A leucine in a loop of the gammaproteobacterial transcriptional regulator MraZ is the landmark of this site, with CDR1 and CDR2 of the starting nanobody converging on it. Nearby target helices offer more hydrophobic surface, and a lysine and an aspartate add charge where CDR3 lies. Every structure and outcome here comes from computational prediction, and none has been confirmed by experiment.

The target sequence is: MLFFRGINSINMDAKGRLAIPKRYRESIAEASENQLVATIDLHSPCLLIYTMDEWEVIERKLMSLPNMDPQARLVQRLLLGHASEMEMDGQGRVLLPSLLREHAKLEKEAILLGQGNKFELWSQEAWDASRPEMLDSASVGDVSESLSSLSL

The starting nanobody is: EVQLVESGGGLVQAGGSLRLFCAASGFTGDIEVDSWLRQAPGKRREWVALIISENFIYYADSVKDRFTISRDNAKNTVSLQMNSLKPEDTAIYFCARLFIDLSGVRGSVREYWGQGTQVTVSS

Structure prediction before any mutation:
């Protein structure tokens, strides 16, 4: 079971390549033979990046949703339609498709955030803009019921 | 338990405006899709507007540019601002919330509906 964590400042080159931090590379290679999948996030202005084995679980769940529900079909189309396979090379780099880079407004500076079974990839600008909002939500108790039931 | 309660309906003259509110209580899931639908007398229920997030908002052609859907996550409310109202907008308006939950072994969908609020547009 993969548990990615940590905030990493990274750089993207002009062709849309970025290097995955070294501490994650062995786990990715072992889990999925360096295969990753990137797609959009429906809520935040970022990309979601999964190892292929984790993506296949998510994909199967999405395909099991009732197709007669127009709202569920829309969510399927958005998430599956933007999904793009990537392979991490010998230097730990992946190439992000231009469509996904445009969606997340990625430029040279980016933030790669480990979030358990996935990464979030943010432009530096979007990350900086979102941090005050994230802190405000936590401080005013805008917390899901599941998270609220956890005792620290 | 999820409960949805609509408010803000009423009688308004053509060309006027109304703002509908949908107050939601209870648990939220992984992916939340909020909608407004309406049903005119003798007609089938039709969708009006839908929001997943600020970047994914959709409108029926008949209300595009006149209606605006928005969500306030802090208050767990969804609103529908209705401008330039026409007699054909007369209907019972319903809010609906659909949760898509991917946390379990299988994906699941749950759908909740409010009781509706009447909007009447006089000519």
């Amino acid at each position: 079971m993969l548990f990615f964590r940590g905030i990493n400042s990274i750089n993207m080159d002009a062709k849309g390549r970025l290097a995955i931090p070294k501490r994650y590379r062995e786990s990715i290679a072992e889990a999925s033979e360096n295969q990753l999948v990137a797609t959009i996030d429906l809520h935040s202005p970022c990309l979601l990046i999964y190892t292929m084995d984790e993506w296949e679980v998510i994909e199967r769940k999405l395909m099991s949703l009732p197709n007669m529900d127009p709202q569920a079909r829309l969510v399927q189309r958005l998430l599956l339609g933007h999904a793009s396979e990537m392979e991490m090379d010998g230097q730990g780099r992946v190439l992000l498709p231009s469509l996904l880079r445009e969606h997340a407004k990625l430029e040279k500076e980016a933030i790669l955030l480990g979030q358990g079974n996935k990464f979030e990839l943010w432009s530096q600008e979007a990350w900086d803009a979102s941090r005050p909002e994230m802190l405000d939500s936590a401080s005013v108790g805008d917390v899901s019921e599941s998270l609220s039931s956890l005792s620290l | 338990e999820v409960q949805l309660v609509e408010s803000g309906g009423g009688l308004v003259q053509a060309g006027g405006s109304l703002r509908l509110f949908c107050a939601a209580s209870g648990f939220t899931g992984d992916i939340e899709v909020d909608s407004w639908l309406r049903q005119a007398p003798g007609k089938r229920r039709e969708w009006v507007a839908l929001i997943i997030s600020e970047n994914f908002i959709y409108y029926a052609d008949s209300v595009k540019d006149r209606f605006t859907i928005s969500r306030d996550n802090a208050k767990n409310t969804v609103s529908l601002q209705m401008n330039s109202l026409k007699p054909e907008d007369t209907a019972i308006y319903f809010c609906a919330r659909l949760f898509i939950d991917l946390s379990g072994v299988r994906g699941s969908v749950r759908e909740y509906w409010g009781q509706g609020t009447q909007v009447t547009v006089s000519s």

Numbering is sequential along each chain, with no antibody scheme. All mutations are in the binder, and each trial builds on the working design, meaning the best one so far.

Trial 1 changes leucine 102 to isoleucine and serine 108 to threonine, both in CDR3. The variant's predicted engagement with the target likely fades. Leu102 rests against target Lys61 and Leu62, and its backbone hydrogen-bonds to that lysine. Ile102 keeps the lysine interactions but loses target Leu62, perhaps because it branches closer to the backbone. Residue 108 only grazes target Leu65 in either form, so position 102 is the likelier cause. Neither mutation is kept.

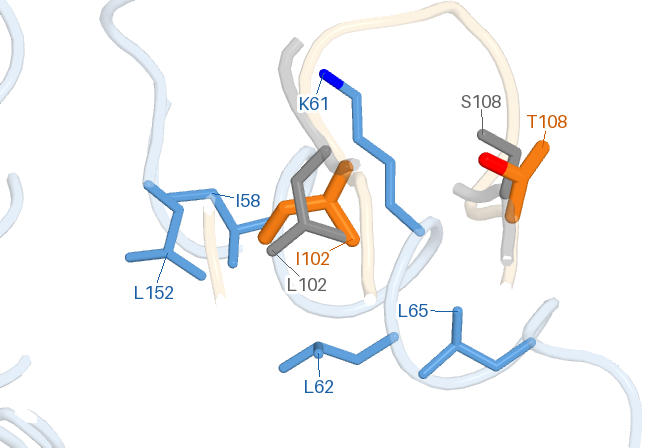
Leucine 102 to isoleucine and serine 108 to threonine, with old side chains in gray, new ones in orange, and target Ile58, Lys61, Leu62 and Leu65 in blue. These views use one predicted model apiece and draw its polar contacts as dashes; only those that persist from model to model count as bonds in the text.

Trial 2 changes isoleucine 52 to tryptophan in CDR2 and arginine 106 to methionine in CDR3. Modelled with the target, this variant is seemingly a far weaker binder. Ile52 sits against target Leu42 and Leu74, whereas Arg106 merely brushes target Lys61 and Ser64. The variant cannot be placed reliably, so its new contacts are unknown. An indole may fit poorly against those leucines, though neither mutation is tested alone. Both are dropped.

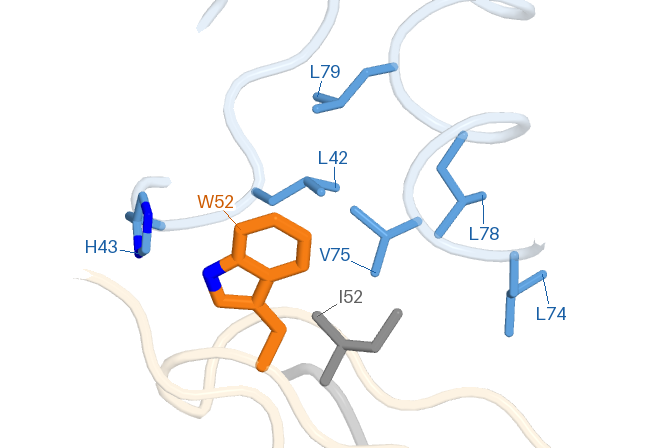
Isoleucine 52 to tryptophan, shown with target Leu42, His43, Leu74, Val75 and Leu78.

Trial 3 changes phenylalanine 56 to asparagine in CDR2 and leucine 102 to valine. The predicted effect on binding, relative to the working design, is to reduce it sharply. Phe56 covers target Ile40, Leu42 and Leu78, and the variant gives no trustworthy pose for comparison. Valine branches like isoleucine and is shorter still, so it may also miss target Leu62, but the share due to asparagine is unknown. The working design stands.

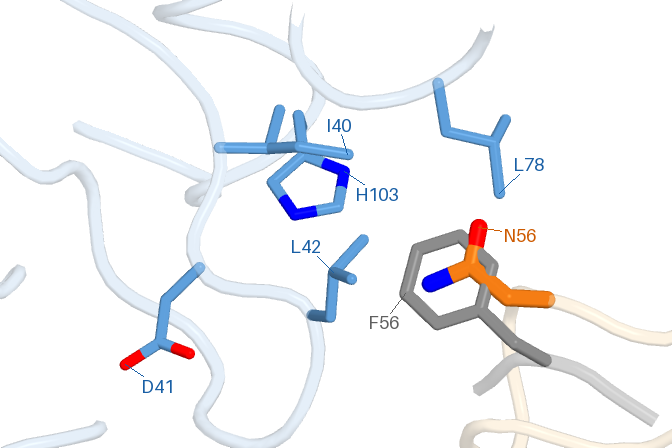
Phenylalanine 56 to asparagine, shown with target Ile40, Leu42, Leu78 and His103.

Trial 4 changes isoleucine 52 to leucine and, in CDR3, isoleucine 100 to alanine. With these mutations, the modelled complex seems much more loosely bound. Ile100 lies against a hydrophobic patch formed by target Leu65, Ala72 and Val75. Alanine would probably leave much of it uncovered, while leucine at 52 alters the shape facing target Leu42 and Leu74. No dependable arrangement emerges to test either idea, and both mutations are discarded.

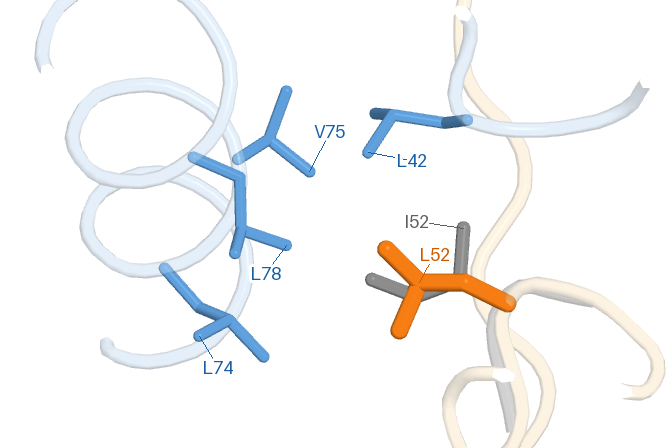
Isoleucine 52 to leucine, with the variant laid onto the earlier design's pose beside target Leu42, Leu74, Val75 and Leu78.

Trial 5 changes phenylalanine 56 to threonine and, in CDR3, glycine 107 to lysine. The variant's computed engagement likely falls a long way. In the working design, Phe56 makes hydrophobic contacts and the Gly107 backbone hydrogen-bonds to target Ser64. A side chain at 107 could disturb that close approach, but the variant's placement is too uncertain to show what either mutation does. Neither carries forward.

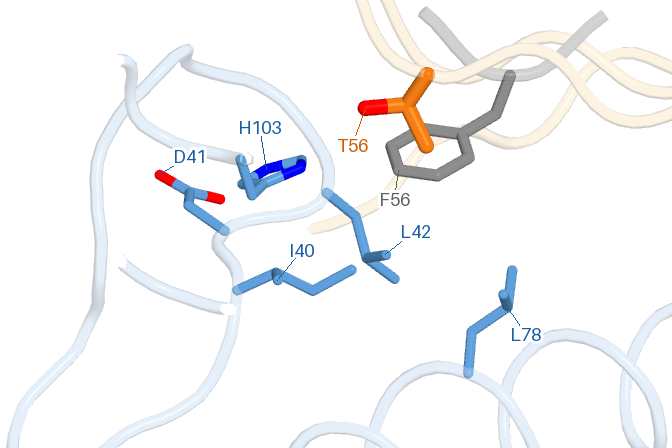
Phenylalanine 56 to threonine, shown with target Ile40, Leu42, Leu78 and His103.

Trial 6 changes asparagine 55 to tryptophan in CDR2 and valine 105 to glutamate in CDR3. Modelled in the complex, this variant is seemingly a stronger binder. Asn55 has no consistent partner, whereas Trp55 lies against target Ser44 and Pro45. Aromatic rings pair well with proline, so the added surface plausibly explains the gain. Residue 105 only skims target Lys61 before and after, although glutamate could contribute some charge attraction. Both mutations enter the working design.

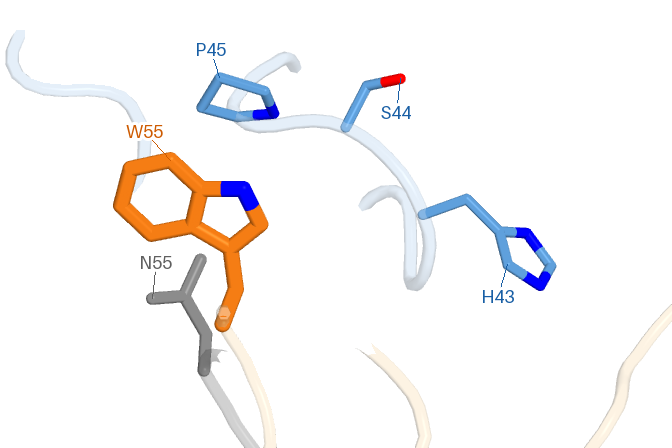
Asparagine 55 to tryptophan, shown with target His43, Ser44 and Pro45.

Trial 7 changes serine 108 to threonine and glutamate 111 to arginine, both in CDR3. What this does to predicted binding is improve it. Glu111 puts a negative charge near target Asp69. Arg111 turns that mismatch into a salt bridge and also hydrogen-bonds to target Gln71, while binder Ile52 gains a backbone hydrogen bond to target His43. Thr108 still hardly meets target Leu65, which suggests, without proving, that the charge reversal matters more. Both are kept.

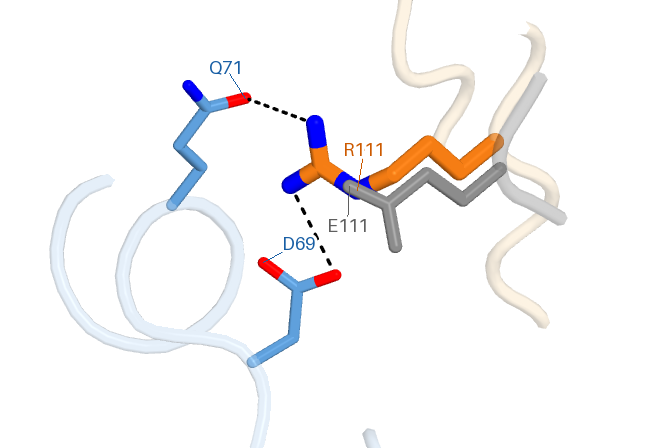
Glutamate 111 to arginine, shown with target Asp69 and Gln71.

Trial 8 changes aspartate 30 to isoleucine in CDR1 and leucine 102 to tyrosine. With this pair, the computed complex seems far more loosely bound. Residue 30 goes from brushing target His43 to making a backbone hydrogen bond with it, and Tyr102 reaches target Ile58 as well as Lys61 and Leu62. However, the backbone hydrogen bonds from binder 102 to target Lys61 and from binder Gly107 to target Ser64 disappear. The larger ring may shift CDR3 enough to outweigh the added contacts, though Ile30 could share the blame. Both are rejected.

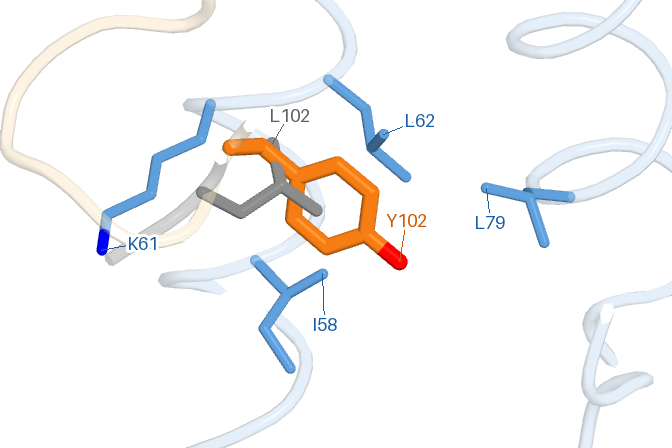
Leucine 102 to tyrosine, shown with target Ile58, Lys61, Leu62 and Leu79.

Trial 9 changes leucine 98 to asparagine and arginine 111 to asparagine, both in CDR3. The variant's predicted engagement likely remains steady. Leu98 is only lightly involved at this stage, and Asn98 settles against target Gln71. Asn111 replaces arginine's interactions with a hydrogen bond to target Asp69. Other contacts lapse, including a hydrogen bond from binder Ser35 to target Gln71. Avoiding a negative charge at 111 may matter more than the salt bridge itself, or Asn98 may compensate. The working design is unchanged.

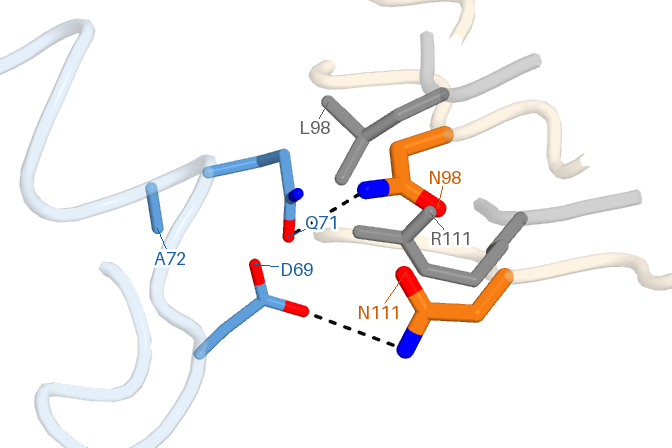
Leucine 98 to asparagine and arginine 111 to asparagine, shown with target Asp69, Gln71 and Ala72.

Trial 10 changes isoleucine 31 to phenylalanine in CDR1 and isoleucine 52 to glutamine. As modelled, the variant is seemingly a much weaker binder. Both isoleucines have been in contact with target Leu42, and their replacements yield no convincing binding geometry. Added bulk at one position and polarity at the other could each spoil the fit around that leucine. Neither is retained.

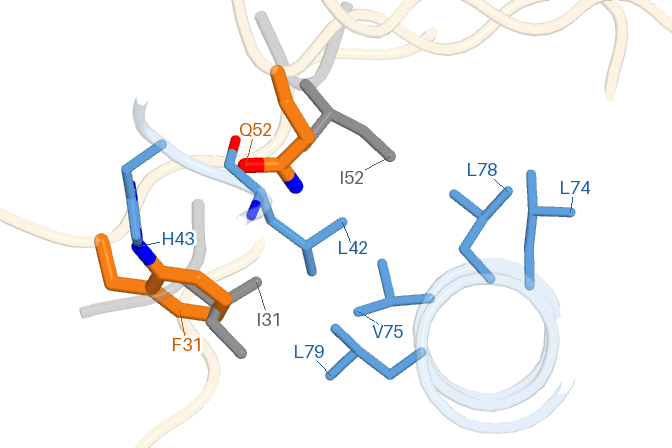
Isoleucine 31 to phenylalanine and isoleucine 52 to glutamine, shown with target Leu42, His43, Leu74 and Val75.

Trial 11 changes isoleucine 52 to glutamate and leucine 98 to threonine. The expected effect on binding is a large reduction. Glu52 still touches target Leu42 and hydrogen-bonds to target His43. Thr98 leans on target Gln71, which loses its hydrogen bond to binder Ser35. These modest shifts do not explain the size of the drop, though taking a carboxylate out of water beside leucines may be costly. Both mutations are set aside.

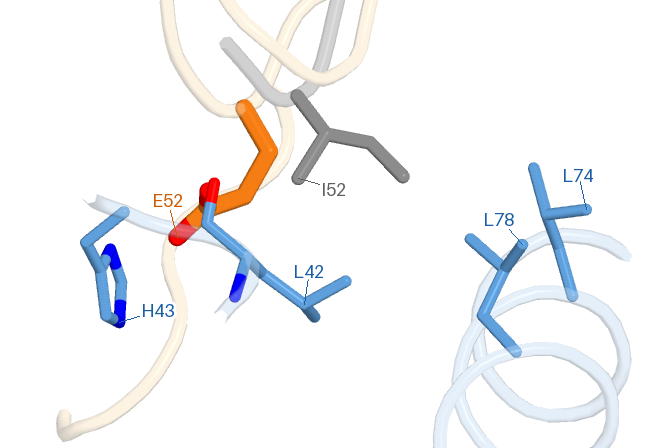
Isoleucine 52 to glutamate, shown with target Leu42, His43, Leu74 and Leu78.

Trial 12 changes glycine 107 to tryptophan. With this mutation alone, the predicted complex seems more loosely bound. Trp107 spreads across target Lys61, Leu62, Leu65 and Leu79, but glycine's backbone hydrogen bond to target Ser64 goes, as does the one from binder Leu102 to target Lys61. As in trial 8, extra side-chain contact appears to be a poor exchange for a well-seated CDR3 backbone. Glycine stays.

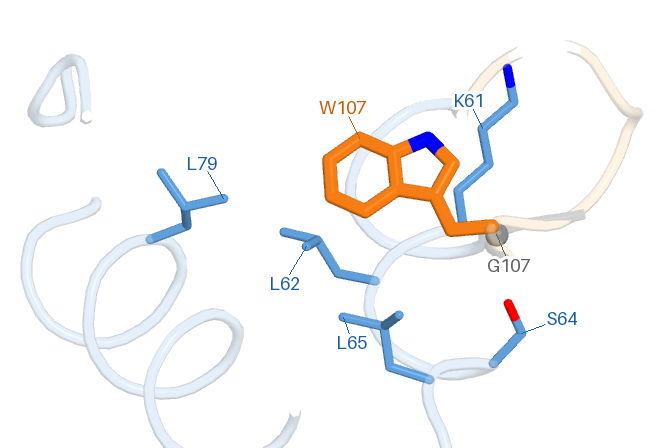
Glycine 107 to tryptophan, shown with target Lys61, Leu62, Ser64, Leu65 and Leu79.

Trial 13 changes phenylalanine 56 to serine. The variant's computed engagement likely holds about level. The ring's contacts with target Ile40, Leu42, Leu78 and His103 give way to a hydrogen bond from Ser56 to the target Leu42 backbone. Binder Tyr58 also moves from target Leu74 to Leu78, perhaps covering for the missing ring. The losses in trials 3 and 5 may therefore owe more to the partner mutations, although asparagine and threonine need not behave like serine. Phe56 remains in the working design.

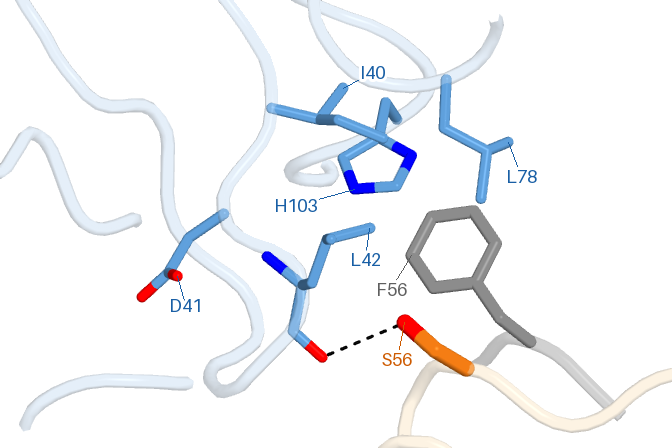
Phenylalanine 56 to serine, shown with target Ile40, Leu42, Leu78 and His103.

Trial 14 changes leucine 102 to histidine. Modelled against the target, this variant is seemingly a far weaker binder. No reliable pose remains to show what replaces leucine's hold on target Lys61 and Leu62, but here the loss belongs to position 102 alone. A flat, polar imidazole presumably matches that surface less well than leucine's aliphatic tip. Leucine is retained.

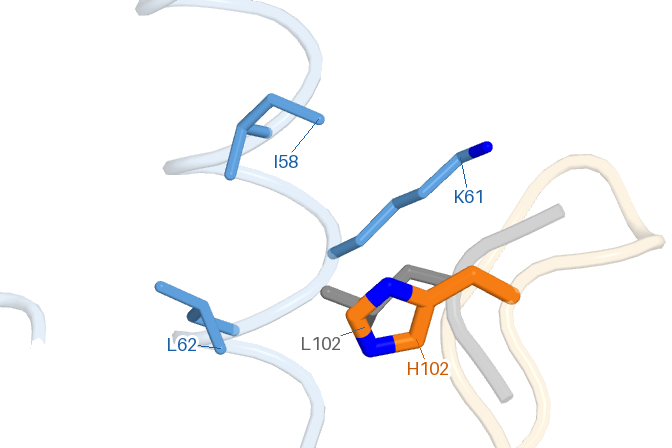
Leucine 102 to histidine, shown with target Ile58, Lys61 and Leu62.

Trial 15 changes glutamate 32 to asparagine in CDR1. Relative to the working design, this is predicted to improve binding. Glu32 just grazes target His43 and Asn32 has no lasting contact, so direct interactions do not explain the gain. Binder Asp30 takes over from Ile52 in making a backbone hydrogen bond to target His43. Binder Leu98 closes on target Gln71 and Ala72, while binder Ile100 and Val109 give up some contact. The benefit may come from this resettling or from removing a negative charge. The mutation is kept.

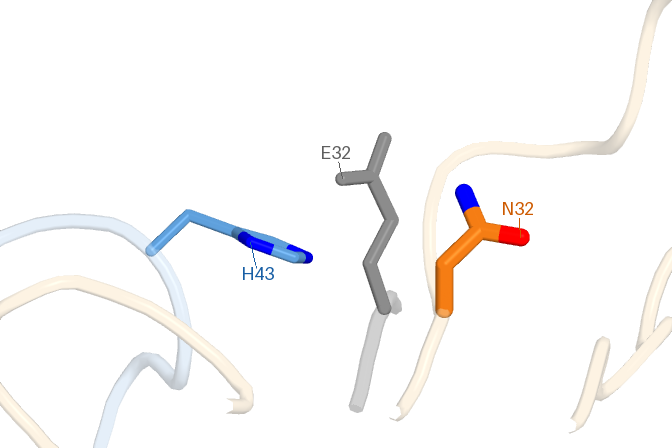
Glutamate 32 to asparagine, shown with target His43.

The best design overall comes from trial 15 and carries Asn32, Trp55, Glu105, Thr108 and Arg111. It is predicted to bind far better than the start, with moderate confidence in the modelled interface.

Its sequence is: EVQLVESGGGLVQAGGSLRLFCAASGFTGDINVDSWLRQAPGKRREWVALIISEWFIYYADSVKDRFTISRDNAKNTVSLQMNSLKPEDTAIYFCARLFIDLSGERGTVRRYWGQGTQVTVSS

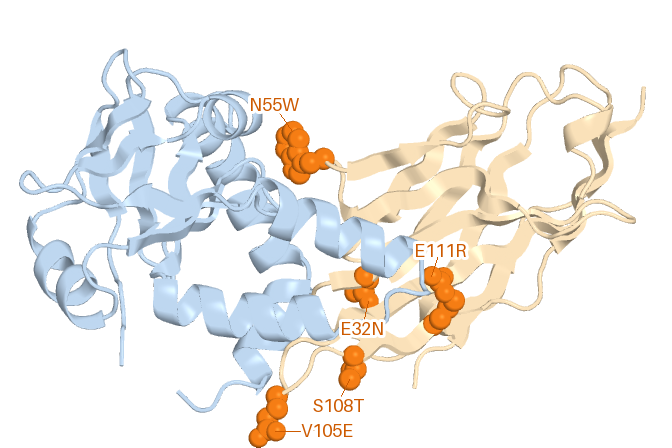
The whole final complex, with the target in pale blue, the binder in pale orange and the side chains that differ from the start as orange spheres.

For a binder to this site, the predictions favor closely fitted aliphatic side chains at the center: Ile31 and Ile52 around target Leu42, Ile100 on target Leu65 and Val75, and Leu102 on target Lys61 and Leu62. The case is firmest for Leu102, since the isoleucines are only mutated alongside other positions. They also favor glycine at 107 and a CDR3 backbone able to hydrogen-bond to target Lys61 and Ser64.

Around that center, the favored designs have tryptophan at 55 against target Pro45, asparagine in place of glutamate at 32, and a positive or neutral polar residue at 111 facing target Asp69. Binder position 56 accepts phenylalanine or serine. The predictions argue against an acidic residue beside target Asp69, changes of shape or polarity at binder 52 and 102, and bulky CDR3 side chains that gain contact at the expense of backbone hydrogen bonds.